User: A phenylalanine sits in a loop of my target, a thioredoxin family protein from Bacillus sp. 165, and a 93-residue minibinder is modelled against it. How do the two fit together?

Target: MCLLFVKSINCGVCDVVLEKTIGLLQEYPMIKSMLVPMDTVPQVAAEYLVFTAPALLFFVGGKEVSRHARFIKFEDLEREFHNWKELTE

Starting binder: NNLLDDPENRKIFEEAVKEVKKKFPEVSDQEIELIVLLLLIAAKRNEISASQIKEFILESAEEILSMDEEDAEEYSYKIRERLKKLREEAKNQ

A model of the two together, with the target as the first chain:
């Protein structure tokens, strides 16, 4: 399972969201994560059709199963991580 | 990587940025330029007809910048469907 975290350089909200995401991922070590700085690698962001930051794209078995953008509801994200952990263990 | 080294791509980029700035003057130049660049990359990767790239960018940027935060999945869906349609049209030319 993989989580793409897409951020931009001029985004204070991205830094807050990233800190919360890192905290949550401590409880889900089976989820690999990657940071995508869209300003420096726009080709990657465009490939996934991500045009604003912050954005989180969640992949299971190489397939995007969800995305969360801008105002991210962490209770929804945690519930999703929990459900997929139960299905893959 | 060097998408904007192509004079035609650079012209489309500069014209689109100018038009988006006029409609959304409250949005920073850096954010507008990044959104337009990302849309241009998406258009090129999807092999959209050159004559339709600017309209695609302007329509998509307006949706991105007009929608509230909870509509992010909706604009992503709309943009994906628009790319699919324009890709099919380019195949049939």

Model: That phenylalanine is the target's F51, and the binder's L38, L39, I64 and I79 gather around it. Binder helix 2 also runs along the target's M38 and the helix from P42 to E47, while helix 4 reaches target L49, T52 and R67. Every structure and outcome here comes from computational prediction, with nothing measured in a lab.

User: The first step is R80->Y, in binder helix 4. The arginine rests against target L49, close to the like charge of target R67. What happens?

Model: The modelled interface is about as good as before. Y80 keeps the L49 contact and removes the charge pairing. Binder Y75 and S76 gain hydrogen bonds to the target's backbone, while binder E69 loses target R70 and binder E70 loses its salt bridge to target K73. These shifts may cancel, and the starting sequence remains the working design.

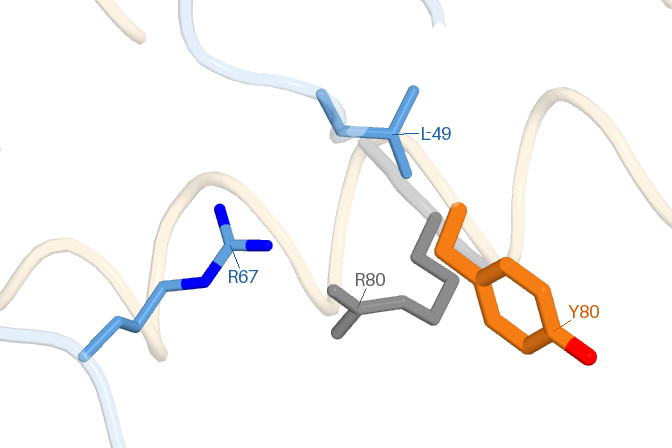
Binder R80->Y near target L49 and R67, with the old side chain gray, the new one orange and the target's residues blue. These views use one predicted model apiece and draw its polar contacts as dashes; the text goes by what most predictions agree on, which may be fewer bonds.

User: What about E69->Q? This binder loop glutamate lies against target R70 and F71.

Model: The design is no more or less likely to bind, by the model, so E69 stays. Glutamine touches the same residues, suggesting that the negative charge adds little here.

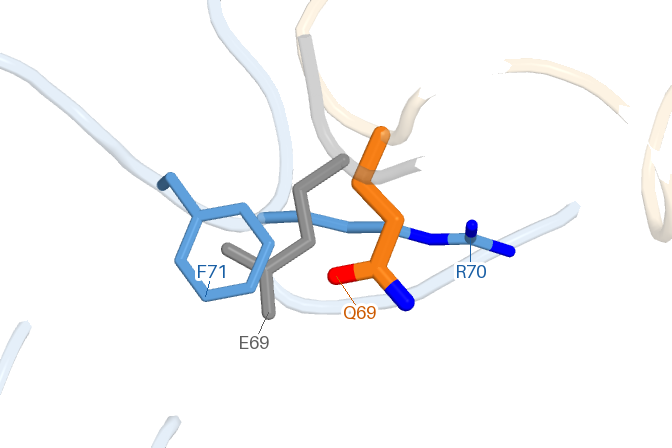
Binder E69->Q beside target R70 and F71.

User: Binder I79, in helix 4, touches target F51. How does I79->V fare?

Model: It performs about equally in silico and is not kept. Valine still reaches F51 despite being a carbon smaller. The salt bridge from binder E70 to target K73 disappears again, with no apparent cost.

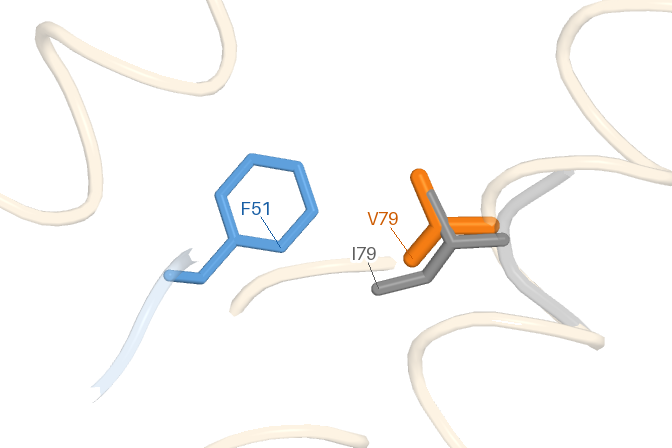
Binder I79->V next to target F51.

User: Binder I64 meets the same ring from helix 3. What does I64->V do?

Model: It is expected neither to help nor to hurt. V64 stays against F51, and its backbone hydrogen bonds to target R70, while the binder's E69 and E70 lose their contacts with target R70 and K73, respectively. Either branched hydrophobic residue seems adequate, and I64 remains.

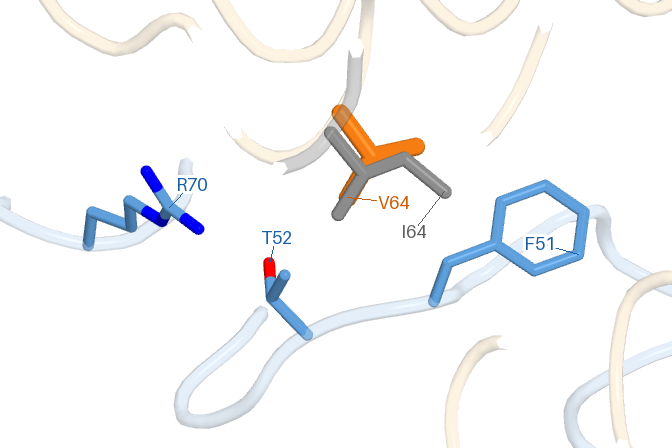
Binder I64->V with target F51, T52 and R70.

User: In binder helix 2, L37 leans on target P42. What follows from L37->V?

Model: The predicted stability of the complex is essentially unchanged. The shorter valine makes no consistent contact with the target, so the leucine's touch on P42 appears dispensable. The working design stays as it is.

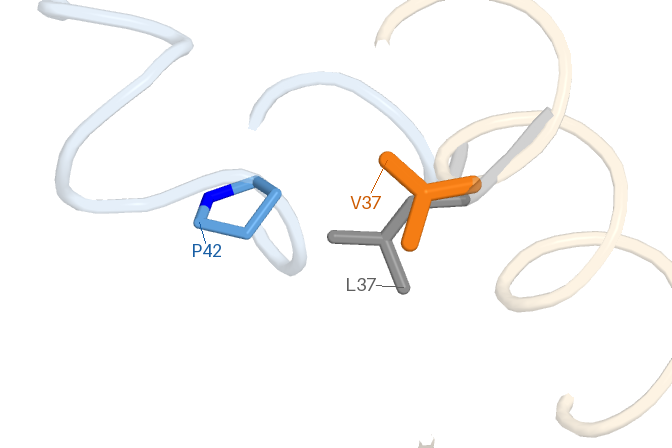
Binder L37->V near target P42.

User: Binder R45, also in helix 2, lies along target E47 and forms a salt bridge with it. And R45->Y?

Model: The modelled interface holds level, and the substitution is set aside. Tyrosine only grazes E47 and cannot form the salt bridge. That charge pair probably contributes little, as is common where water competes for the charges.

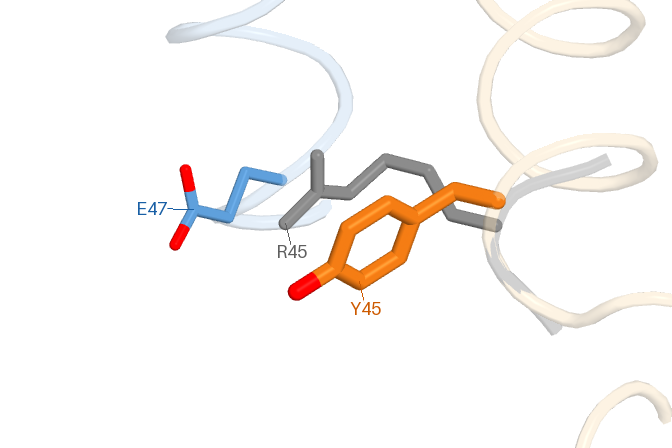
Binder R45->Y beside target E47.

User: What happens with L39->W? This leucine in binder helix 2 sits against target F51.

Model: The design is far less likely to bind, by the model, and L39 is retained. The prediction no longer settles on a reliable arrangement of the complex, so there are no new contacts to interpret. A plausible inference is that tryptophan is too bulky for the space beside F51, or disturbs the binder's own helices there.

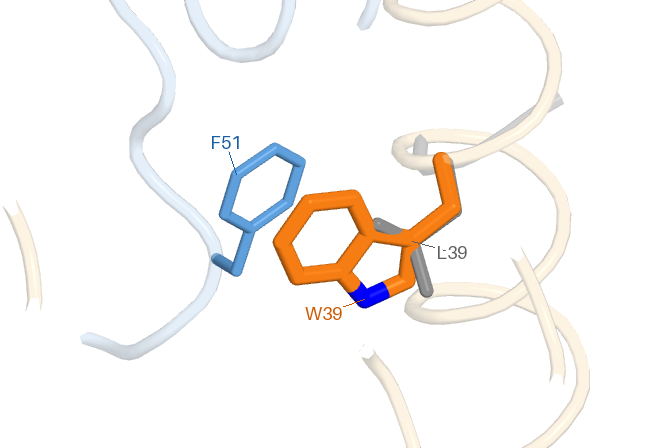
Binder L39->W and target F51.

User: Binder S49 is in a loop and has no lasting contact with the target. Does S49->A matter?

Model: It makes no appreciable difference in silico and is not carried forward. Alanine does not engage the target either, so losing the hydroxyl presumably leaves the interface undisturbed.

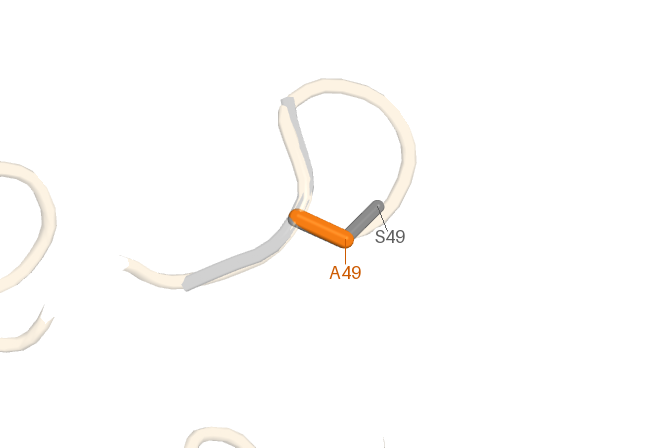
Binder S49->A, with no target residue near enough to be drawn.

User: Back at binder R80, against target L49 and near target R67, how does R80->M turn out?

Model: It is predicted neither to stabilize nor to destabilize the complex, so R80 stays. Methionine keeps the L49 contact, and binder E69 slips off target R70. Tyrosine and methionine both remove the positive charge without benefit, which suggests that any repulsion from R67 is minor.

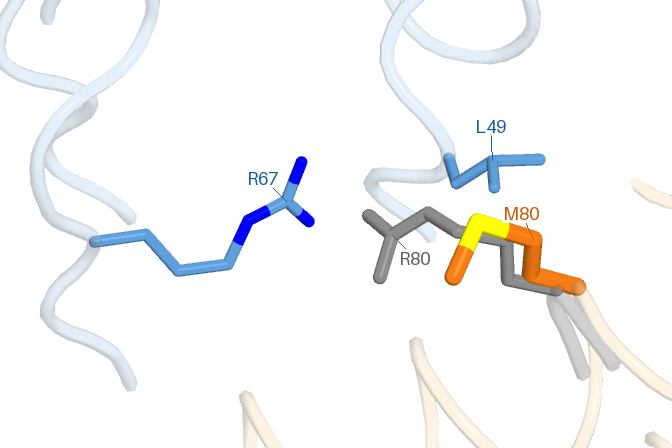
Binder R80->M near target L49 and R67.

User: Binder I41, in helix 2, covers target P42, Q43 and A46. What about I41->L?

Model: The expected effect is neutral, and I41 remains. Leucine covers the same patch, which apparently accepts either shape. Once more, binder E69 loses target R70 and binder E70 loses target K73, so these contacts look loosely held.

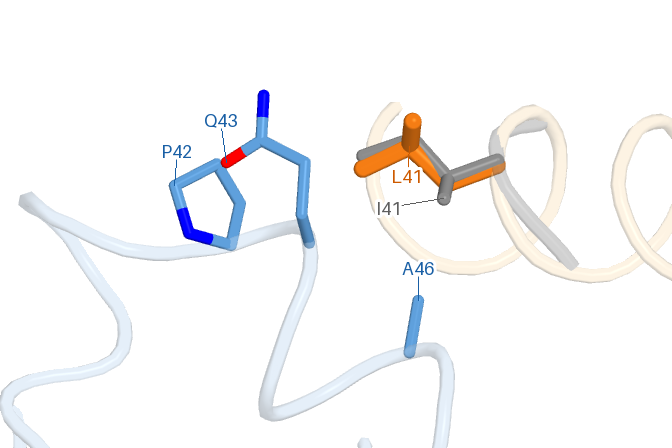
Binder I41->L against target P42, Q43 and A46.

User: Binder L34, earlier in that helix, touches target M38. What does L34->R do?

Model: The modelled interface improves, and this becomes the working design. R34 still lies against M38 and adds a salt bridge to target D39, while binder L37 loses its contact with target P42. Arginine probably suits the spot because its hydrocarbon stem can cover the methionine while its charged tip reaches the aspartate.

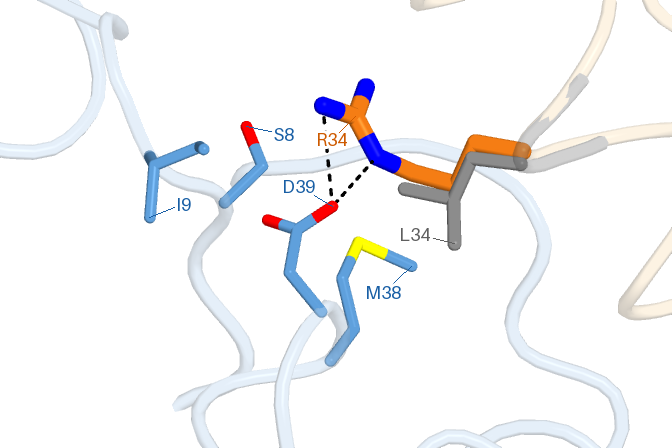
Binder L34->R among target S8, I9, M38 and D39.

User: With R34 in place, binder A72 in helix 4 only brushes target R67 and A69. How does A72->V compare?

Model: It roughly matches the working design in silico, so A72 stays. Valine makes fuller contact with the target strand at R67, H68 and A69, and binder S76 gains a hydrogen bond to R67. The contacts do not explain why this closer fit brings no gain.

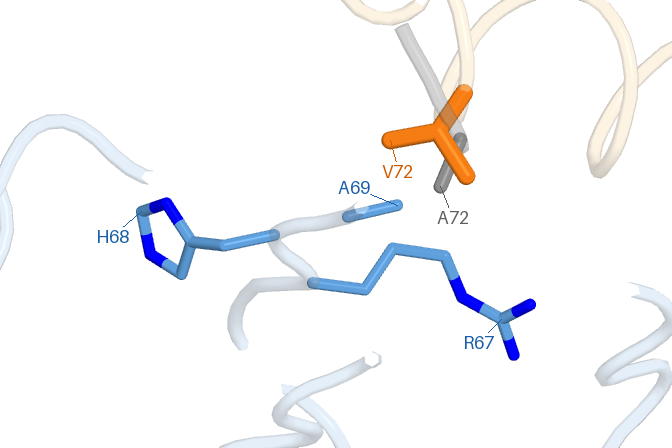
Binder A72->V beside target R67, H68 and A69.

User: One turn along, binder S76 touches target R67. What comes of S76->Y?

Model: It is predicted to stabilize the complex, and Y76 joins R34 in the working design. The tyrosine contacts target L49 as well as R67. Binder A42 and Y75 now lie against target F51, binder A72 meets target R70, and binder R80 is no longer close to R67. The ring likely fills space that serine leaves open, offering a broad face to both leucine and arginine, and may seat the binder more snugly around F51.

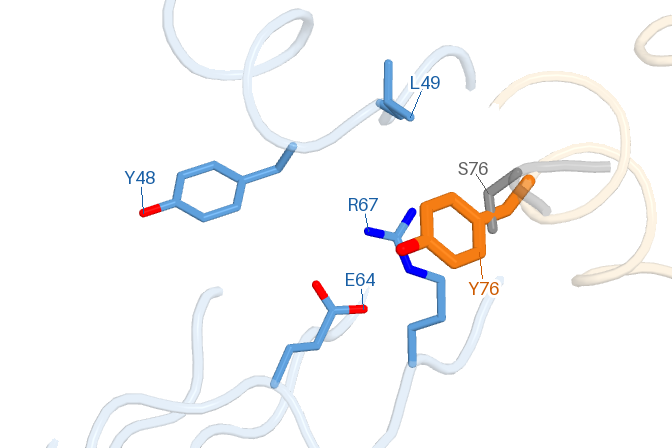
Binder S76->Y with target Y48, L49, E64 and R67.

User: In this working design, the binder's loop residue E69 touches target F71. What about E69->D?

Model: Binding is about as likely as before, by the model, and E69 is kept. Aspartate holds on to F71 and forms a salt bridge with target R70. Since neither removing the charge nor moving it changes the outcome, this position seems tolerant.

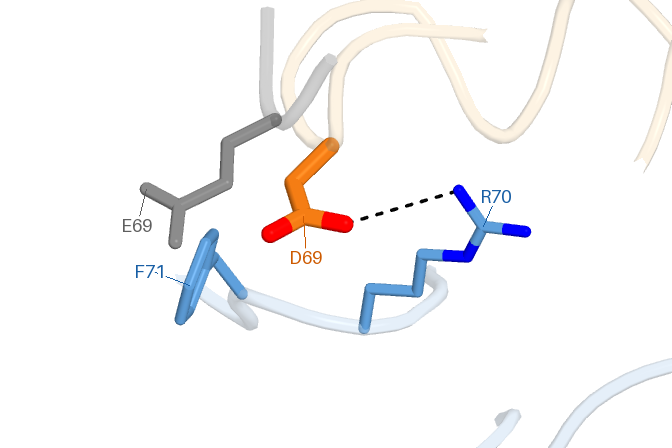
Binder E69->D beside target R70 and F71.

User: Its neighbor in the binder loop, D68, has only glancing contact with target R70. And D68->Y?

Model: The modelled interface neither improves nor deteriorates, so D68 remains. Tyrosine also just skims R70, and binder A72 loses its contact with that arginine. The ring apparently finds little surface to cover here.

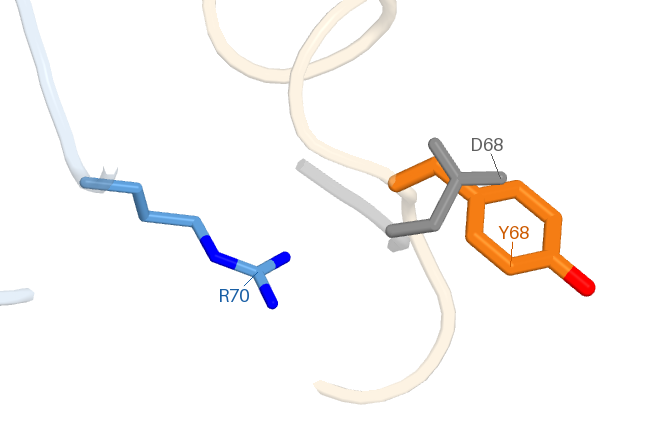
Binder D68->Y near target R70.

User: Binder R45 still rests on target E47 and forms a salt bridge with it. What does R45->K do?

Model: It is expected to have little effect and is not adopted. Lysine keeps the positive charge but leaves E47 and lies against target Q43. Together with the tyrosine result, this suggests that the E47 salt bridge is optional.

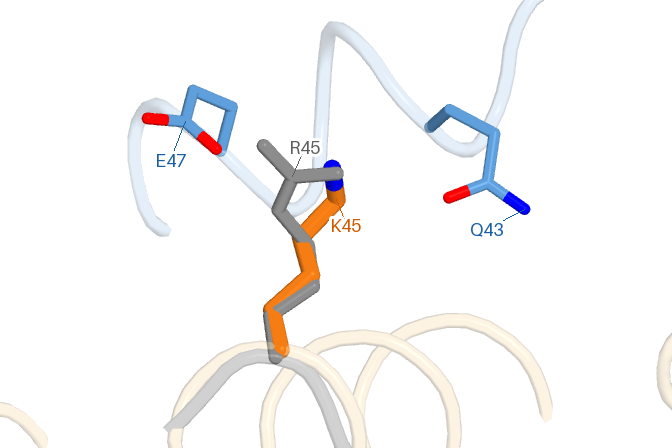
Binder R45->K with target Q43 and E47.

User: Binder L38, in helix 2, sits among target P42, A46 and F51. How does L38->Y fare?

Model: It underperforms by a wide margin in silico, so L38 stays. Tyrosine keeps P42 and F51, trades target A46 for A45, and reaches target M38, hydrogen bonding to its backbone. Elsewhere, binder I41 loses target Q43, binder A42 loses F51, and the backbone of binder M67 loses its hydrogen bond to target R70. The longer, rigid side chain probably wedges the surfaces apart, at a cost that its new contacts cannot repay.

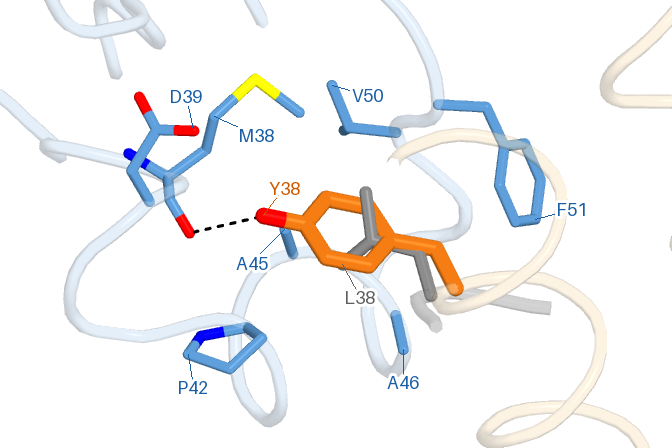
Binder L38->Y among target M38, D39, P42, A45, A46, V50 and F51.

User: Which design comes out best overall?

Model: The one carrying L34->R + S76->Y. It is far more likely to bind than the starting design, by the model, and its interface is predicted with confidence.

Final binder: NNLLDDPENRKIFEEAVKEVKKKFPEVSDQEIERIVLLLLIAAKRNEISASQIKEFILESAEEILSMDEEDAEEYYYKIRERLKKLREEAKNQ

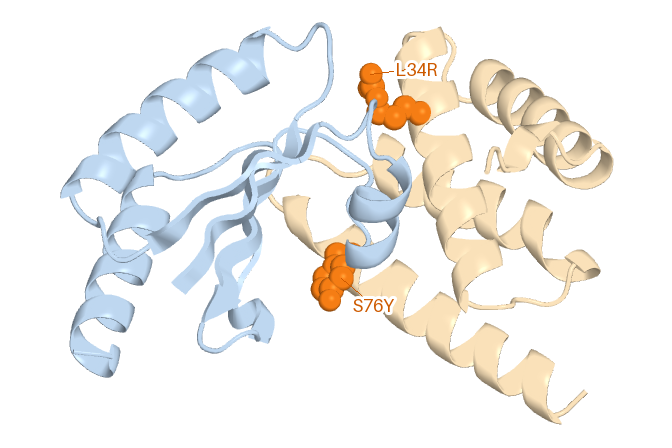
The whole final complex, with the target pale blue, the binder pale orange and the side chains that differ from the start as orange spheres.

User: So what does this target want from a binder?

Model: The predictions favor a close hydrophobic fit around target F51, supplied by binder L38, L39, A42, I64, Y75 and I79, with Y75 also hydrogen bonding to target T52 and the F51 backbone. Leucine suits positions 38 and 39, valine is tolerated at 64 and 79, and either isoleucine or leucine at 41 covers the target's helix around P42.

On the flanks of that core, they favor side chains that serve neighboring target residues together: arginine at binder 34 for M38 and D39, and tyrosine at binder 76 for L49 and R67. Binder positions 37, 45, 49, 68, 69, 72 and 80 accept the substitutions tried without gain, so an extra salt bridge or contact is not enough in itself. The main thing to avoid is a bulky aromatic in place of the leucines at binder 38 and 39, where crowding beside F51 is the likely reason for the large predicted losses.